# Fitting a helical minibinder to Frankiaceae Cas2

A surface of strands and loops poses a mixed chemical problem: hydrophobic side chains favor burial, while charged groups and exposed backbone need polar partners once water is displaced. Here that surface belonged to the CRISPR-associated endoribonuclease Cas2 from Frankiaceae, and an 88-residue minibinder approached it with its first and third helices.

Target sequence: MSILRAGYVVTFDISHDARRQRVGKVLERHGPRILHSVYDIDVPPALMGRLANRFTGMIERRDHVLVLPYCGSCGSSWAGIPMDAPPAGGWIVTS

Starting binder: MSFGKIDKPMFKMFKKLAKEIIDFFKDNSEDFSDDKKDVKKKLKKMKEVLRENEDNDEKIKEFFREYPDVFYELLIFFIKEIIKKKKQ

Predicted structure:
Amino acid sequence: MSILRAGYVVTFDISHDARRQRVGKVLERHGPRILHSVYDIDVPPALMGRLANRFTGMIERRDHVLVLPYCGSCGSSWAGIPMDAPPAGGWIVTS
Amino acid sequence: MSFGKIDKPMFKMFKKLAKEIIDFFKDNSEDFSDDKKDVKKKLKKMKEVLRENEDNDEKIKEFFREYPDVFYELLIFFIKEIIKKKKQ
């Protein structure tokens, strides 16, 4: 059995510069930054869960990290968007 | 997440993400080919909703409360588009 990797968009709202940079450095080990506060990461789902748990200890009361699963192995066609998929598996990480 | 409801922290994060997407395409809005007109319309619609209601979160929530799958799918759709552009 091979461990499947999944795609996640991770974005954050962290006002304190040092905390924001620390979260960003953890994420950049697993994929590129695609927008100012947005990362595209490719990890096994179990690792994404562990990363999210690590973030709870790194952020403060008003900080949030949003994790959105998406199909990284699906085609890149714009016409292939799964229209019946809610944002299942997406979640907010809080301290 | 429940159908027709987006809790306050998730809505705030989706709104922030939508604004970053719009900022990305502000200087690159000319890049869509003819076969991508639907993407351009969706981007314009999202921009109009956010711009026309920037001080009225309840209007924005009301719009996306009626289209919760479209709101999420629009954001993911645009994120995939950004990923494609950065690979070029």

All structures and outcomes below were computed, and remain predictions untested by experiment. Each step made substitutions in the reference, the best binder so far, which was initially the starting design.

## The helices at the edges of the site

Step 1 introduced E73I+K80L+K84N, and engagement with the target likely faded sharply. Of these helix 3 residues, only K80 had made steady contact, lying against target Y70. Leucine shortened that side chain and removed its charge, but the variant could not be placed reliably, so the cause stayed unclear.

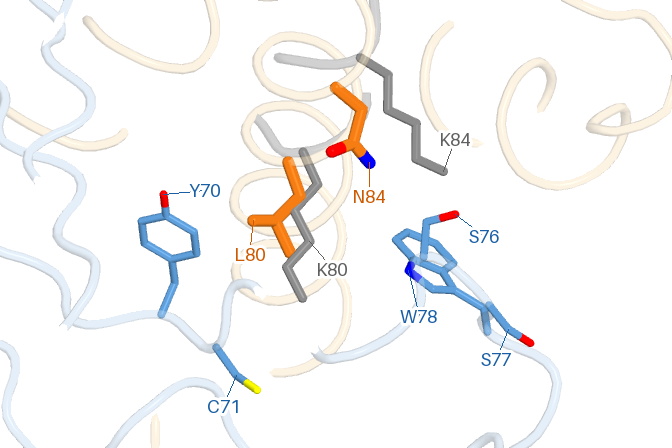
K80L and K84N near target Y70, C71 and W78, with old side chains gray, new ones orange and target residues blue. The close-ups each come from a single predicted structure, whose polar contacts are dashed; only those that persist from model to model count as bonds in the text.

Step 2 tried K12R+E20W, which the model suggested greatly hindered recognition, leaving no trustworthy pose. On helix 1, K12 had formed a salt bridge with target D13, while E20 hydrogen-bonded to target S37 and the backbone of H36 and S37. Arginine kept the charge, but tryptophan could not accept those bonds, making it the likelier culprit.

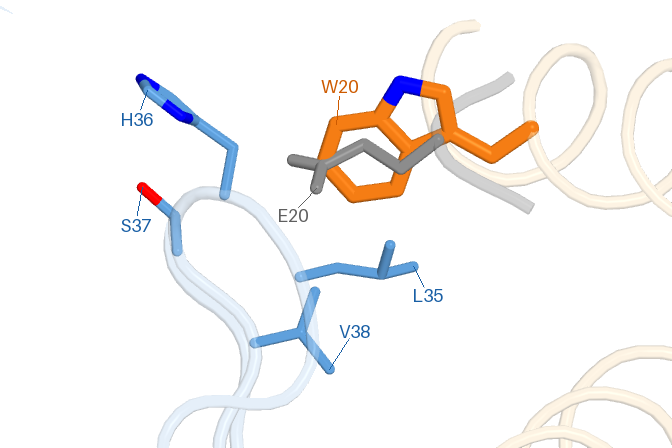
E20W beside target L35, H36, S37 and V38.

Step 3, M13F+E20F, was predicted to be strongly destabilizing for binding. Binder M13 had nestled among target T11, F12, D13, H64, L66 and I92. A rigid ring might have fitted worse than flexible methionine, and position 20 again lost its carboxylate. No dependable complex emerged.

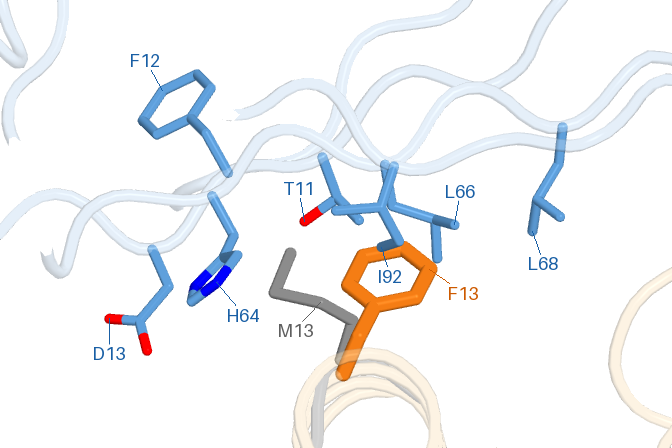
M13F, laid onto the earlier design's pose, among target T11, F12, D13, H64 and L66.

Step 4 made E20D+K80W+I82L, and according to the prediction it bound far worse than the reference, with its placement uncertain. Aspartate kept the charge but perhaps could not reach the target's H36–S37 loop. The accompanying changes, beside target Y70 at position 80 and target I34 and L35 at position 82, could also have contributed.

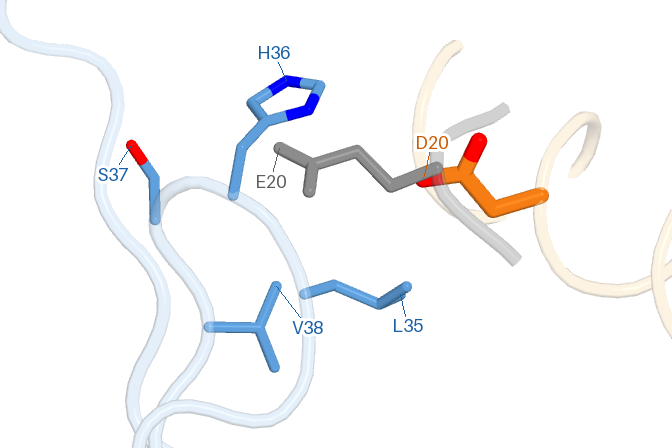
E20D facing target L35, H36, S37 and V38.

## Helix 1 along the target's strands

With F14R+F77M in step 5, engagement likely weakened greatly, and no convincing pose remained. Binder F14 had covered target L66 and L68, whereas F77 had no steady target contact. Putting a charge against the leucines was plausibly costly, although F77M might have disturbed the binder's own fold.

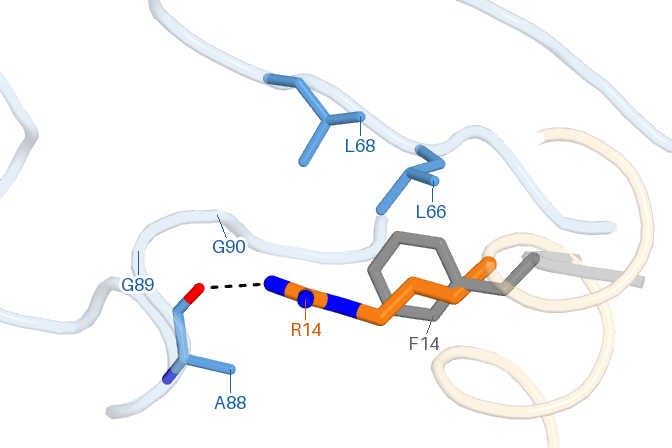
F14R near target L66, L68 and G89.

For step 6, M13Q+K16H+F24M, the model suggested severely impaired recognition and offered no reliable arrangement. Glutamine made the enclosed position 13 polar, histidine largely removed the positive charge beside target D13, and methionine replaced the ring against target L35. Their effects could not be separated.

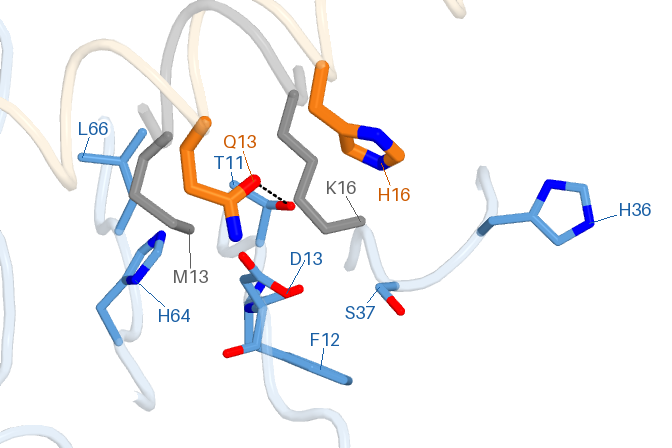
M13Q and K16H near target F12, D13, S37 and H64.

Step 7, M10F+K36L, was judged destabilizing for binding in the computation. Binder M10 had touched target I92, and phenylalanine reached L66 as well. The pose shifted and binder F3 met target W91, while loop position 36 stayed out of steady contact. These added hydrophobic contacts did not explain the decline.

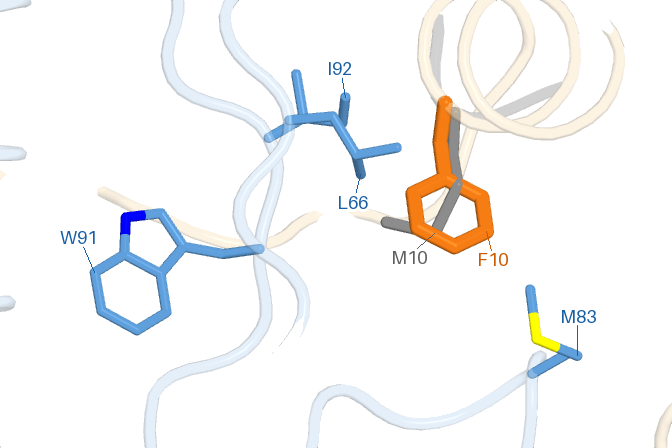
M10F among target L66, W91 and I92.

Step 8 made M10K+F14Y, which according to the prediction bound better than the reference. K10 exchanged contact with target I92 for a hydrogen bond to the G90 backbone. Y14 kept target L66, gave up L68, and both touched G89 and bonded to its backbone. As the pose shifted, binder K16 also bonded to the backbone of target F12. Glycine leaves backbone accessible, which probably suited the new donors. Both substitutions were carried forward, with their separate contributions unknown.

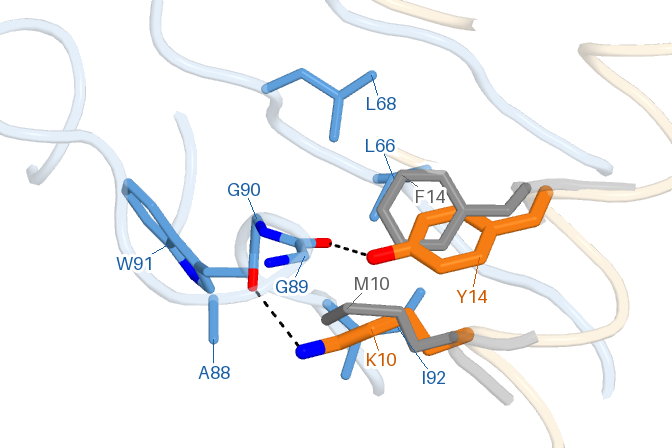
M10K and F14Y beside target L66, G89, G90 and I92.

## Helix 3 and the middle of the interface

In step 9, the Y72P+I79A+I82V variant's engagement likely fell steeply, and its position became uncertain. Binder Y72 had rested against target L68, P86 and G89 and bonded to the P69 backbone. Proline removed that ring and could distort the helix. The other substitutions trimmed side chains covering target V9, I34 and L35.

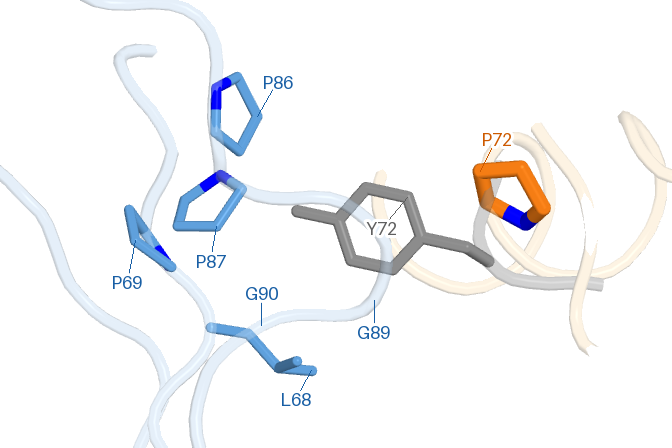
Y72P, laid onto the earlier design's pose, near target L68, P69, P86 and G89.

Step 10 tried M13G+I83K, and the model suggested a large loss of recognition, without a credible pose. Glycine removed the side chain lying between target T11, H64 and L66, and tends to loosen helices. Lysine put a charge where binder I83 had met target I34, D40 and Y70.

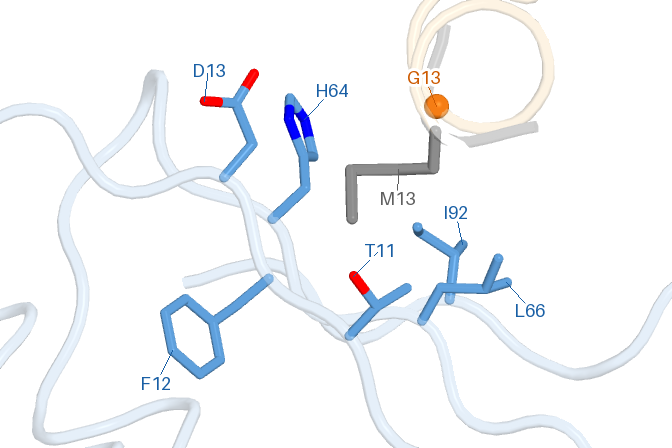
M13G, laid onto the earlier design's pose, among target T11, F12, H64 and L66.

Step 11, D7E+I83K, was computed to destabilize binding. Loop position 7 only grazed target I92, before and after. K83 formed a salt bridge with target D40 but abandoned I34 and Y70. In the shifted pose, binder K16 lost target D13 and S37, and binder Y14 traded contact with target G89 for L68. The new ion pair apparently failed to compensate. Because a pose survived with I83K here, M13G probably accounted for the previous step's greater loss.

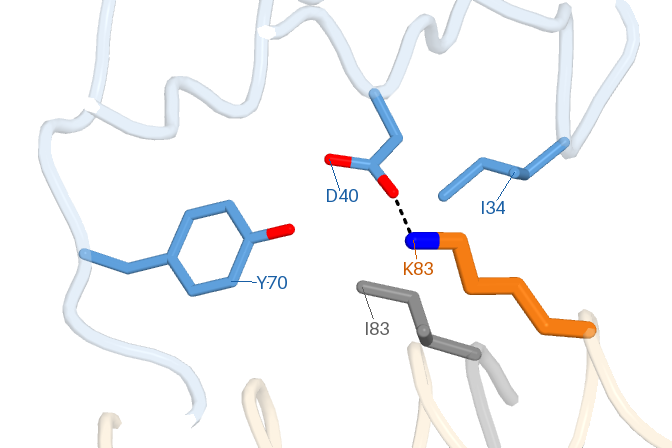
I83K beside target I34, D40 and Y70.

Step 12 made Y14H+I79N, predicted to bind far worse than the reference and left without a secure placement. Histidine was probably too short to reproduce tyrosine's bond to the target G89 backbone. Asparagine set a polar amide where isoleucine had covered target V9 and I34.

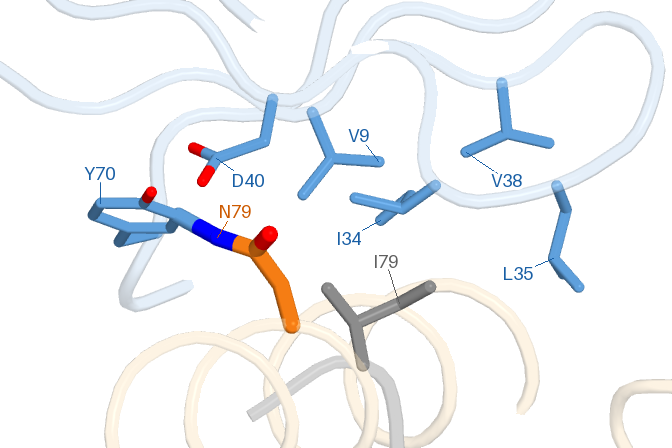
I79N near target V9, I34, V38 and D40.

## The rim and the target's loops

With F24L+K80R in step 13, engagement likely faded. L24 still touched target L35, while R80 exchanged contact with target Y70 for a bond to the C71 backbone. Elsewhere, binder K16 lost its bond to target S37, and binder E20 lost its H36 contact and S37 backbone bond. Loosening at this loop may have outweighed the gain.

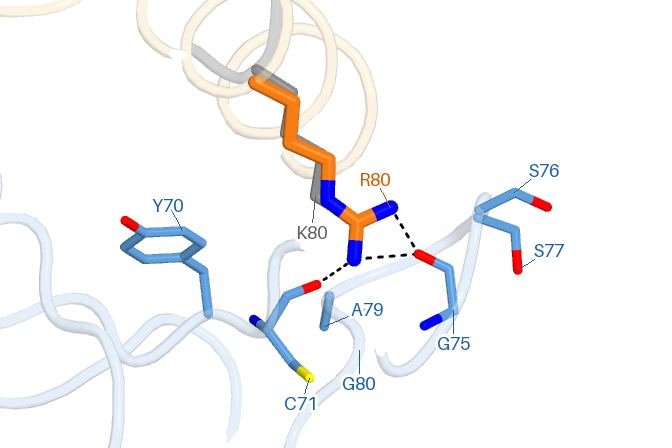
K80R near target Y70, C71 and S76.

Step 14 introduced K15R+P68Q+F78L, which the model suggested enhanced recognition. Binder P68, on helix 3, had made no steady contact, but glutamine hydrogen-bonded to the backbone of target A88. Positions 15 and 78 stayed clear of steady contact, and binder Y14 and I79 lost their packing against target G89 and I34, respectively. The new bond was a plausible, unisolated explanation, and all three substitutions entered the reference.

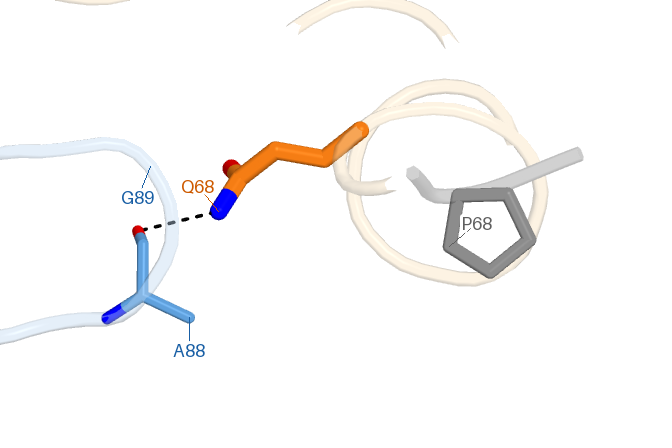
P68Q beside target A88 and G89.

Step 15, K16V+K86F, was predicted to be destabilizing for binding. Binder K16 had touched target D13 and bonded to S37 and the F12 backbone, whereas valine merely brushed D13. On helix 3, F86 still touched target I34 but lacked lysine's bond to its backbone. Extra packing elsewhere, against target I92, G89 and S37, apparently did not repay the lost hydrogen bonds.

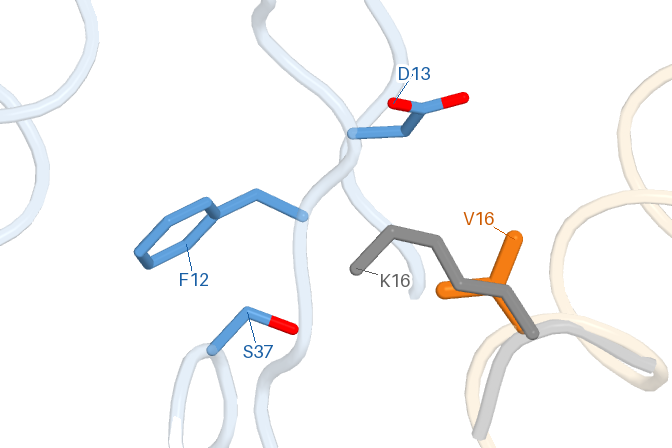
K16V facing target F12, D13 and S37.

Step 16 made Y14N+F24M+I76L, which according to the prediction bound far worse than the reference and lacked a well-defined pose. Asparagine was probably too small to cover target L66 while reaching G89. The other substitutions reshaped the side chains facing target L35 and target L68 and Y70, so blame could not be assigned.

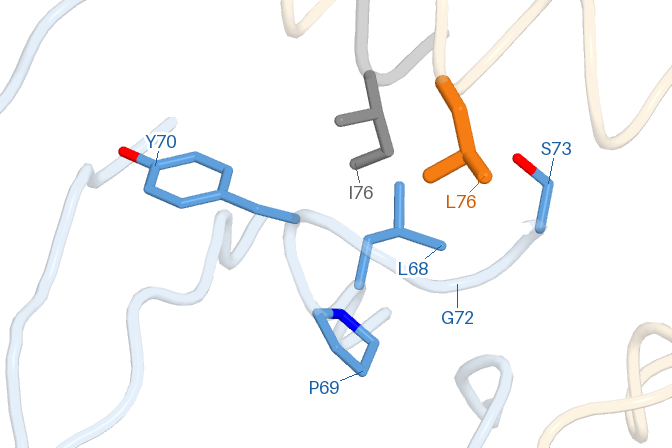
I76L near target L68, P69 and Y70.

## What the target wants from a binder

The best design came from step 14 and carried M10K+F14Y+K15R+P68Q+F78L. Its interface was modelled with confidence, and its predicted binding was far better than the starting design's.

Final binder: MSFGKIDKPKFKMYRKLAKEIIDFFKDNSEDFSDDKKDVKKKLKKMKEVLRENEDNDEKIKEFFREYQDVFYELLIFLIKEIIKKKKQ

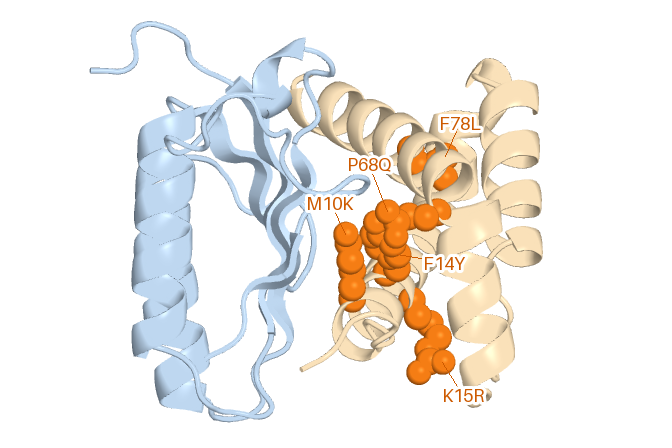
The whole final complex, with the target pale blue, the binder pale orange and side chains differing from the start as orange spheres.

The predictions favored a hydrophobic center surrounded by hydrogen bonds, mostly to target backbone. At the center, flexible binder M13 lay among target T11, H64 and L66, while binder L17, F24, I76, I79, I82 and I83 covered the surface around target V9, I34, L35, V38 and L68. Binder Y14 and Y72 combined packing rings with bonds to the backbone of target G89 and P69.

At the rim, the predictions favored long polar side chains: binder K10 and Q68 for the target's A88–G90 loop, K16 and E20 around target S37, and K86 for the target I34 backbone, with K80 lying against target Y70.

Since substitutions always came in groups, these preferences remained inferences. The predictions argued against replacing binder M13 or E20, removing the six-membered ring at position 14, shrinking or polarizing the hydrophobic face of helix 3, and trading the rim's hydrogen bonds for hydrophobic contact.